The starting design was an antibody Fv directed at a YCII-related domain-containing protein from Streptomyces.

Target sequence, possibly one domain of the protein: MRLVYVAMTCKAAKPVTDPEVVNSALRWADHEHGALEHARIHMSRTGACAVLFINSRAPADAQDYCRKLVIQALDGEPALAGWSLSECTPLPSL

Starting design: VH: EVQLVQSGGDLVQPGGSLRLSCAVSGFTISEYLMTWVRQAPGRGLEWVSLITSRGSTLYADSVKGRFTISRDNSKNTLYLQMNSLRVEDTAVYYCARSTDTSYPGERKLYWGQGTLVTVSS VL: DIQMTQSPSALSASVGDRVTITCQASQDIHGFLNWYQQKPGKAPKLLIYDADRLQTGVPSRFSGGGSGTDFTFTISSLQPEDIATYYCHQDFTASWTFGQGTKVELK

The two are predicted to dock like this:
Amino acid sequence: MRLVYVAMTCKAAKPVTDPEVVNSALRWADHEHGALEHARIHMSRTGACAVLFINSRAPADAQDYCRKLVIQALDGEPALAGWSLSECTPLPSL
Amino acid sequence: EVQLVQSGGDLVQPGGSLRLSCAVSGFTISEYLMTWVRQAPGRGLEWVSLITSRGSTLYADSVKGRFTISRDNSKNTLYLQMNSLRVEDTAVYYCARSTDTSYPGERKLYWGQGTLVTVSS
Amino acid sequence: DIQMTQSPSALSASVGDRVTITCQASQDIHGFLNWYQQKPGKAPKLLIYDADRLQTGVPSRFSGGGSGTDFTFTISSLQPEDIATYYCHQDFTASWTFGQGTKVELK
């Protein structure tokens, strides 16, 4: 199990407040690999942050996988238009 | 309406084994991250183990190799198999559900009532 | 593991007093911090999640704040039913860790 912290920011004045919008976008982006075991998502005024639990079905570089996953999720969800990935950091293994 | 009903706590000798159960109603356990947390008498809370919705498991170092978290989806029941028990495993054990996300205005976190495990000669 | 250090370990206060409890994480956990109340013989009860969000059904006298490594929990006006032990909890990593607890008693 590999954990990756991601932060997403939005410059719009009215951020999305429902974390399920972000969760659904991430799950959709992960459909080919099924590597996203769990996402812990916190919404903020300026975007969201999450801890992504990545299993062995993902490519070996979990950080790179999560960067691409988030970019694809944000691009594929109209409600998240104008959002961007601002941080992607691997966490210590358990 | 949500209930996590625990059972299986007992007095056992060091080196013994015990299986804890957490029978759930009001939600489907295979859809959520489920966890075990313990509390030694007069002490604070300590995380023990988790199982993800996809079935992956993680353990605290203090129990790794001795404890096994599992579930029976047909019975909607979470288990903790405890082997090679030690005196320091004496605690009240809680099962709990965590959520994948924080809902607006609410975080749905549910705890079982706890069950006492005593490891003593 | 992420160590969570609570202060104080115990306090005494009168009904109506403002009570403040602090929690320090050994590393940046952003806003992944929760506060629980536990009464003897009972399971922990979630009061505050995501550092500063009040759980549904919890009285508004309870509040939380902070981010990163330093967090606070406040009871604005202590009531008799608030006598309990309070725990902070980080859920930033898979291996949850808790503060050692703060016992709140009546003076």

Every structure and binding effect described here was predicted by computation, not measured. Binder residues are marked HC (heavy chain) or LC (light chain), and unmarked residues belong to the target. Numbering runs sequentially along each chain rather than by an antibody scheme.

In the starting model, LC Phe32 and LC Phe92 covered a strand surface around Val51, while LC Asp91 formed a salt bridge with Arg40. HC Leu33 and HC Asp100 lay against His38, and HC Thr52 and HC Ser56 hydrogen-bonded to Glu37.

## Round 1

The first replacements were HC D100V, LC H30Q and LC G31N. HC Asp100 had hydrogen-bonded to His38, LC His30 had rested on Tyr5, and LC Gly31 had grazed His42. The variant ranked far lower than the starting design, which remained the parent sequence. No reliable binding geometry emerged, so losing the His38 bond was only a possible cause.

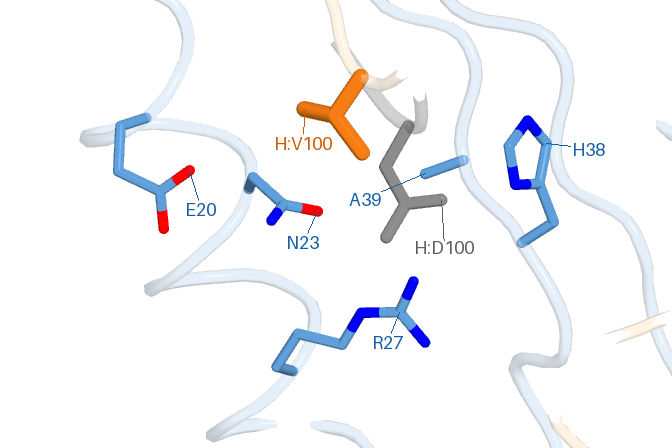
HC D100V overlaid on the parent's pose near His38 and Ala39, with the old side chain gray, the new one orange and target residues blue. The close-ups each come from a single predicted structure, whose polar contacts are dashed; the description keeps to bonds found in a majority of the models.

## Round 2

HC L33H, HC S102F and HC R107Y were combined with LC G31L. HC Leu33 had contacted His38, HC Ser102 had brushed Pro19 and Ile41, HC Arg107 had sat near the like-charged Arg40, and LC Gly31 had skimmed His42. The set was predicted to weaken binding greatly. The complex could not be modelled with confidence, leaving no contacts to explain the drop.

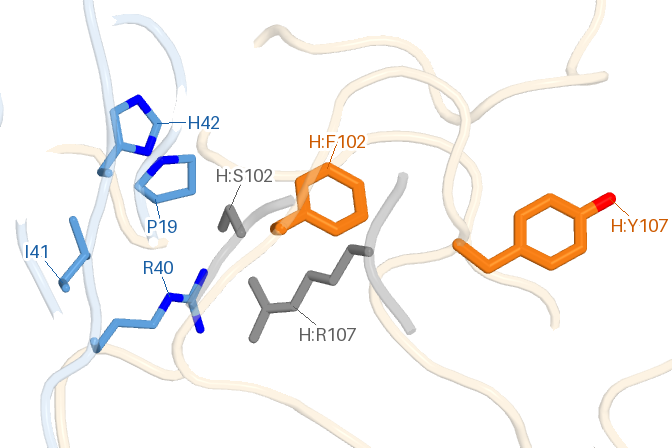
HC S102F and HC R107Y with Pro19, Arg40, Ile41 and His42.

## Round 3

A single replacement, LC S95P, altered a CDR-L3 serine lying against Leu94. It was expected to enhance affinity greatly, and the variant became the parent sequence.

Proline kept the Leu94 contact. Elsewhere, HC Thr52 and HC Ser56 settled against Glu37 and HC Ser98 gained a hydrogen bond to Arg40, while LC Ala94 left Phe53. Because proline restricts the backbone, it may have held the loop in a shape that seated both chains better.

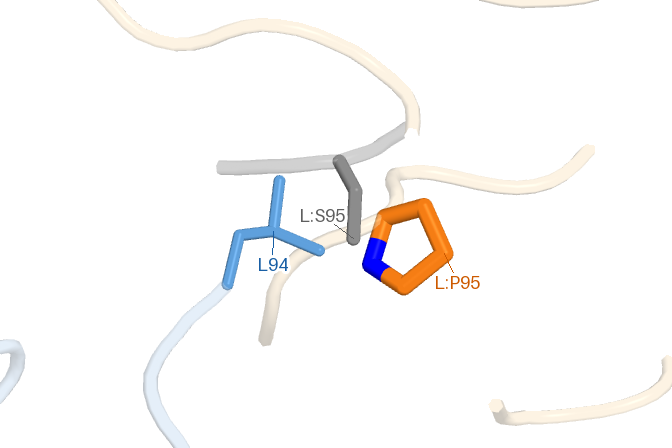
LC S95P beside Leu94.

## Round 4

This round tested HC L33T, HC T52F and LC P95F. In the parent sequence, HC Leu33 touched His38 and Phe53, HC Thr52 hydrogen-bonded to Glu37, and LC Pro95 met Leu94. The variant underperformed by a wide margin in silico.

HC Phe52 spread over Met1, Glu37, His38 and Phe53 without the hydrogen bond, HC Thr33 scarcely reached His38, and LC Phe95 stayed on Leu94. Added bulk apparently could not compensate for what was removed.

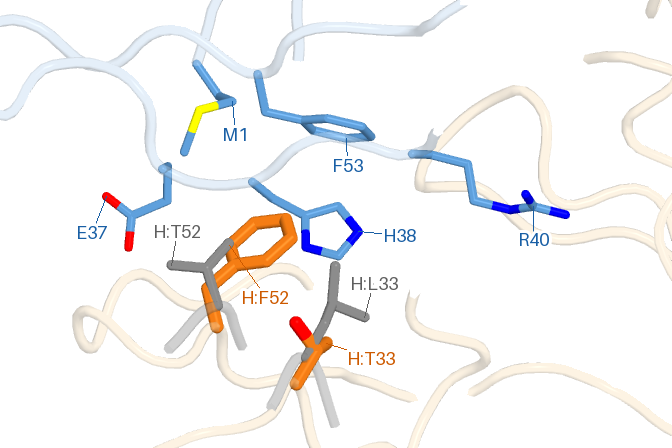
HC T52F and HC L33T among Met1, Glu37, His38 and Phe53.

## Round 5

HC L33R and HC T52R changed the same partners of His38, Phe53 and Glu37, while LC A94V and LC P95V replaced two residues touching Leu94. A much weaker binder was expected.

The Fv shifted, leaving both arginines with only glancing contacts. LC Val94 moved onto His38, and LC Val95 lost steady contact. Long, charged side chains may have fitted poorly here, despite new hydrogen bonds from CDR-H3.

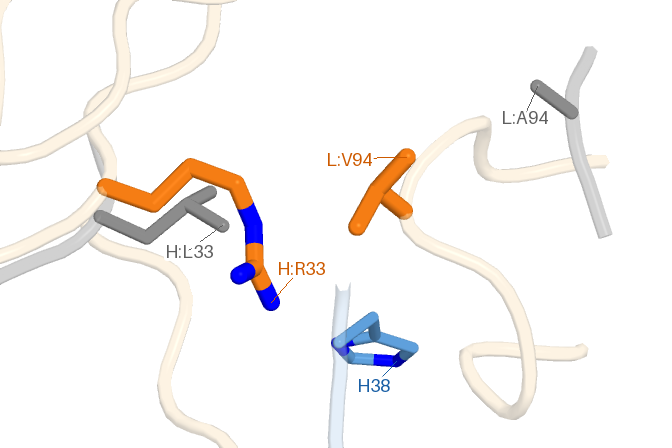
HC L33R and LC A94V near His38, with the parent overlaid on the new pose.

## Round 6

HC L50V, HC G55Y and HC S102R accompanied LC F32Y. HC Leu50 had grazed Phe53, HC Gly55 had grazed Glu37, and HC Ser102 had lacked a steady partner. LC Phe32 had touched Tyr5, Arg40, His42, Cys49, Ala50 and Val51. The variant ranked lower.

LC Tyr32 hydrogen-bonded to the Arg40 backbone but left Tyr5 and Ala50, while the new HC residues made little or no contact. The hydroxyl may have displaced a well-fitted ring.

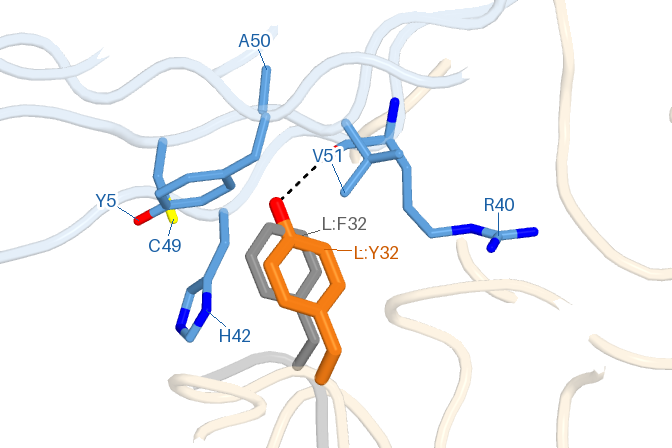
LC F32Y among Tyr5, Arg40, His42, Cys49, Ala50 and Val51.

## Round 7

The replacements were HC L58A, HC T101D and HC Y103S. HC Leu58 had rested on Met1, and the other two had made faint contacts around Glu20. Predicted affinity was essentially unchanged, and the parent sequence was kept. HC Ala58 met Leu94, while both CDR-H3 residues lost touch, suggesting that the old contacts contributed little in this background.

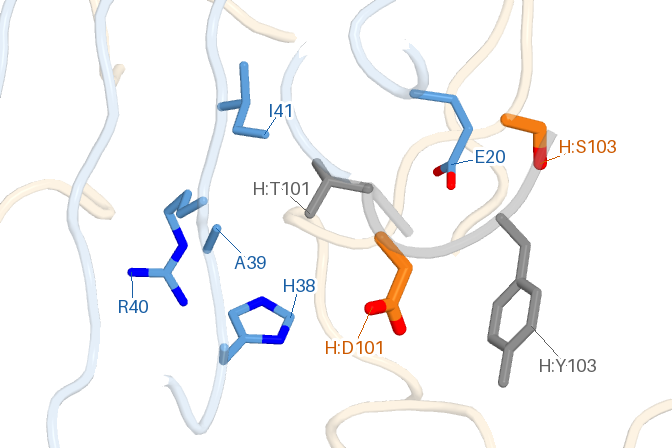
HC T101D and HC Y103S with Glu20, His38 and Ile41.

## Round 8

HC Y59E, HC S98N and HC P104R came next. HC Tyr59 had skimmed Leu94, HC Ser98 had hydrogen-bonded to Arg40, and HC Pro104 had made no lasting contact. The variant ranked about level and was not carried forward.

HC Glu59 still skimmed Leu94, and HC Arg104 just reached Asp18. HC Asn98 lost the Arg40 bond, which a new salt bridge from LC Asp50 to Arg40 may have offset.

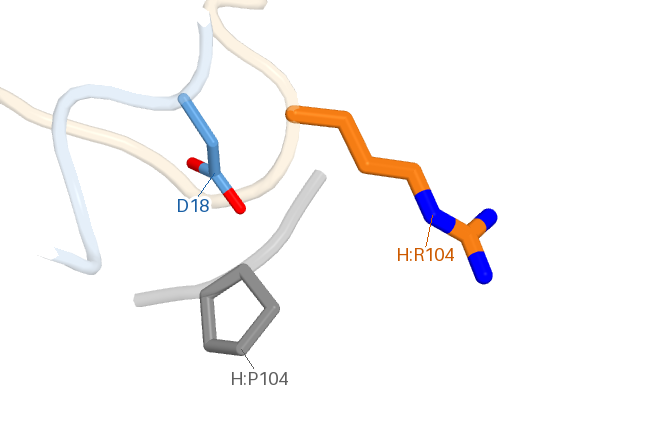
HC P104R near Asp18, with the parent overlaid on the new pose.

## Round 9

HC G55H, at the edge of Glu37, joined LC D91E and LC F92N. LC Asp91 had held Arg40 through a salt bridge and a backbone hydrogen bond, and LC Phe92 had covered Tyr5, Val51 and Leu91. Together they were expected to reduce affinity sharply. No dependable placement was found, possibly because the longer acid fitted poorly or asparagine left the hydrophobic patch uncovered.

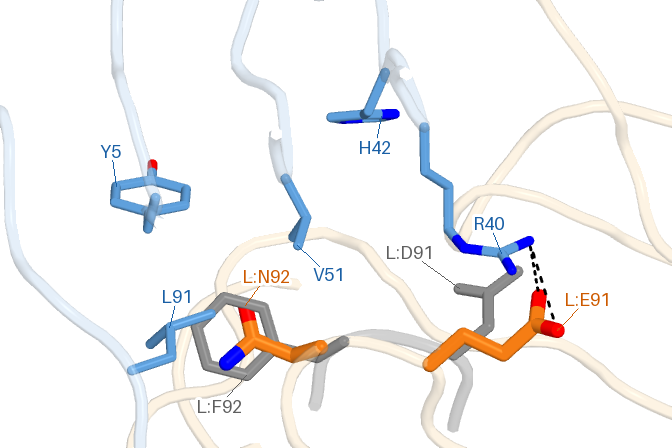
LC F92N and LC D91E with Tyr5, Arg40, Val51 and Leu91.

## Round 10

HC R54K was tested with HC K108R and HC L109N. HC Arg54 had paired with Asp30, hydrogen-bonded to the Gly34 and Leu36 backbones, and touched Glu37. The other two had no steady contacts. This variant outperformed the parent sequence in silico and replaced it.

HC Lys54 kept the salt bridge and hydrogen bonds, but packed less extensively and sat near the like-charged Arg27 and Arg57. HC Arg108 and HC Asn109 stayed off the target, so the contacts did not explain the gain.

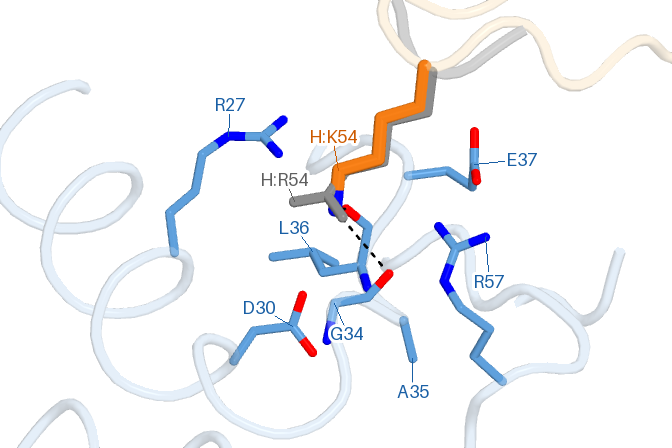
HC R54K among Arg27, Asp30, Gly34, Leu36, Glu37 and Arg57.

## Round 11

This round combined HC G55Y, HC D100S, LC F32Y and LC A94G. The old residues had, respectively, grazed Glu37, hydrogen-bonded to His38, covered the Val51 patch and touched Leu94. Binding was predicted to weaken greatly.

HC Ser100 touched Arg40 instead of His38, and LC Tyr32 again traded Tyr5 and Ala50 for a backbone bond. HC Tyr55 and LC Gly94 offered little or no contact, and HC Lys54 lost its Asp30 bridge. Several losses probably added up.

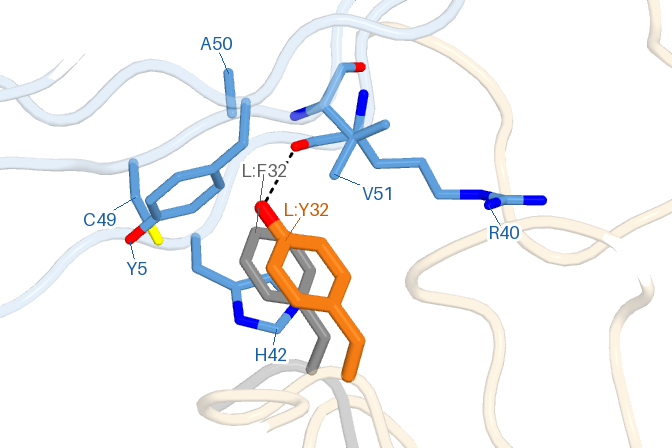
LC F32Y with Tyr5, Arg40, Ala50 and Val51.

## Round 12

HC L33S was joined by LC G31E, LC F32Y and LC F92L. HC Leu33 had contacted His38 and Phe53, LC Gly31 had brushed His42, and both phenylalanines had lain against Tyr5 and Val51. The design ranked far lower. Its position on the target was uncertain, plausibly because several hydrophobic contacts were disturbed at once.

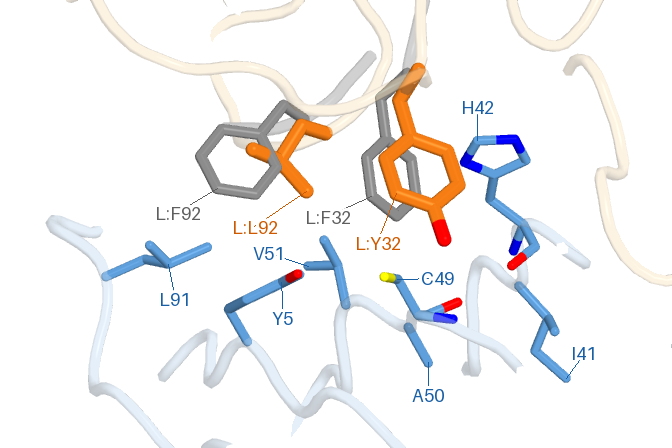
LC F32Y and LC F92L overlaid on the parent's pose near Tyr5, His42, Val51 and Leu91.

## Round 13

The replacements were HC T52L, HC Y59A, LC G31S and LC T93K. HC Thr52 had hydrogen-bonded to Glu37, while the others had lightly touched Leu94, His42, and Leu91 with Pro92, respectively. The variant was expected to be a much weaker binder.

HC Leu52 contacted Glu37, His38 and Phe53, LC Ser31 met His42, and LC Lys93 met Pro92. Losing the threonine's hydrogen bond may have outweighed these contacts, although HC Leu33 also left Phe53 and the Asp30 bridge broke.

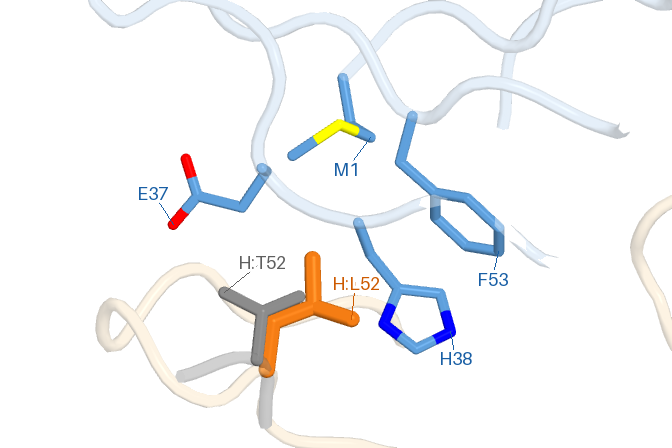
HC T52L among Met1, Glu37, His38 and Phe53.

## Round 14

HC L33D alone replaced the CDR-H1 leucine resting on His38 and Phe53. It was expected to reduce affinity greatly.

Aspartate hydrogen-bonded to His38 but gave up the packing, and HC Lys54 lost its Asp30 bridge. The site appeared to need nonpolar bulk, which also fitted the earlier variants carrying histidine, threonine, arginine or serine there.

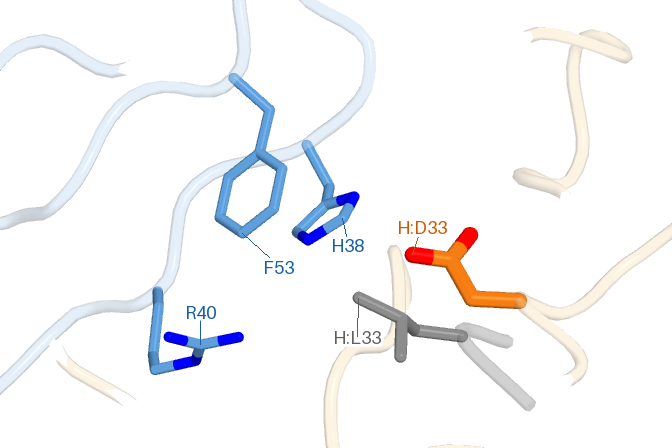
HC L33D beside His38, Arg40 and Phe53.

## Round 15

HC T99S and HC G105K, at positions without steady contacts, accompanied LC H30R and LC D50Q. LC His30 had lain against Tyr5 and hydrogen-bonded to it, and LC Asp50 had touched His42. The set was predicted to strengthen binding and entered the parent sequence.

LC Arg30 stayed on Tyr5 and formed a salt bridge with Glu87. LC Gln50 kept His42 and bonded to the Met43 backbone. Neither new HC residue engaged the target, but HC Ser102 bonded to the Ala39 backbone and HC Tyr103 met His38. The added polar contacts probably helped, though no replacement was isolated.

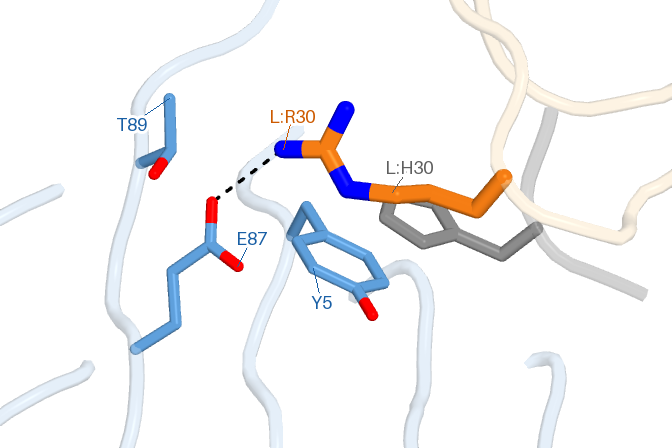
LC H30R with Tyr5, Glu87 and Thr89.

## Round 16

HC T52S and HC K54R were combined with LC R30L and LC A94Y. HC Thr52 had bonded to Glu37, HC Lys54 had paired with Asp30, LC Arg30 had paired with Glu87, and LC Ala94 had skimmed Leu3, Pro92 and Leu94. In silico, the variant underperformed heavily. With no trustworthy complex to inspect, loss of the Glu87 bridge and crowding by tyrosine remained guesses.

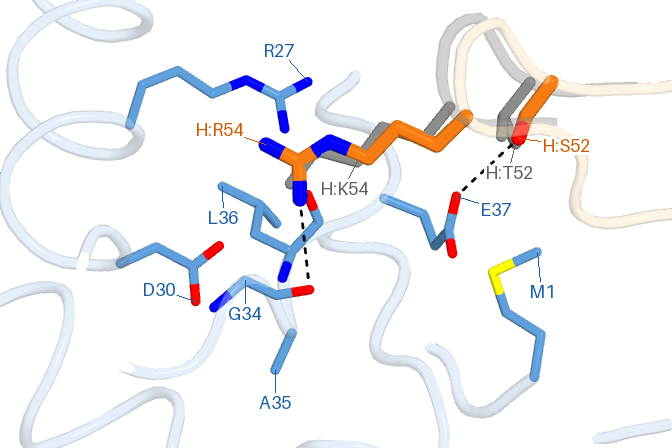
HC K54R and HC T52S near Arg27, Asp30, Leu36 and Glu37.

## Round 17

This round tested HC Y103F, LC Q50V, LC F92Y and LC T93R. HC Tyr103 had touched His38, LC Gln50 had engaged His42 and Met43, LC Phe92 had covered Tyr5, Val51 and Leu91, and LC Thr93 had grazed Leu91 and Pro92. The variant ranked far lower and could not be placed reliably. Valine could not supply glutamine's side-chain hydrogen bond, but the cause remained unresolved.

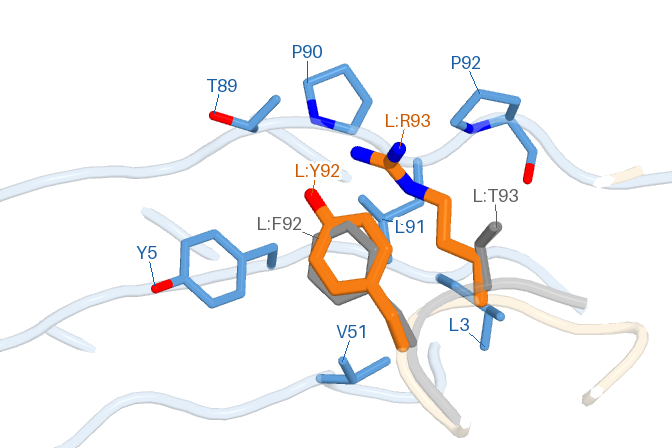
LC F92Y and LC T93R overlaid on the parent's pose near Tyr5, Val51, Leu91 and Pro92.

## Final design

The best design overall: VH: EVQLVQSGGDLVQPGGSLRLSCAVSGFTISEYLMTWVRQAPGRGLEWVSLITSKGSTLYADSVKGRFTISRDNSKNTLYLQMNSLRVEDTAVYYCARSSDTSYPKERRNYWGQGTLVTVSS VL: DIQMTQSPSALSASVGDRVTITCQASQDIRGFLNWYQQKPGKAPKLLIYQADRLQTGVPSRFSGGGSGTDFTFTISSLQPEDIATYYCHQDFTAPWTFGQGTKVELK

It carried LC S95P from round 3; HC R54K, HC K108R and HC L109N from round 10; and HC T99S, HC G105K, LC H30R and LC D50Q from round 15. It ranked far higher than the start, with a confidently predicted interface.

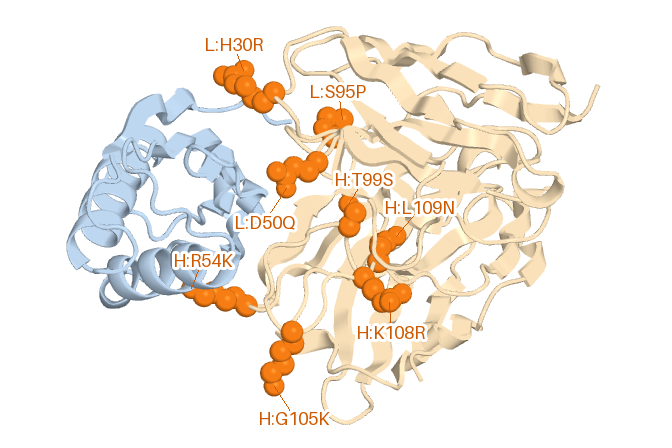
The final complex, with the target pale blue, the binder pale orange and side chains changed from the start as orange spheres.

The clearest predicted preferences, each isolated by a single replacement, were hydrophobic HC Leu33 against His38 and Phe53, and proline at LC position 95. The rest came from combined replacements and modelled contacts. The predictions favored LC Phe32 and LC Phe92 over Tyr5 and Val51, with the acidic LC Asp91 and HC Asp100 at Arg40. Around that core, they favored the small hydroxyl-bearing HC Thr52 and HC Ser56 at Glu37, positive charges from HC Lys54 at Asp30 and LC Arg30 at Glu87, and the amide of LC Gln50 at the Met43 backbone.

The predictions argued against polar or charged residues at HC position 33, bulky ones at HC position 52, and changes to either LC phenylalanine, even to tyrosine. Variants that gained a hydrogen bond at the expense of central hydrophobic packing ranked lower.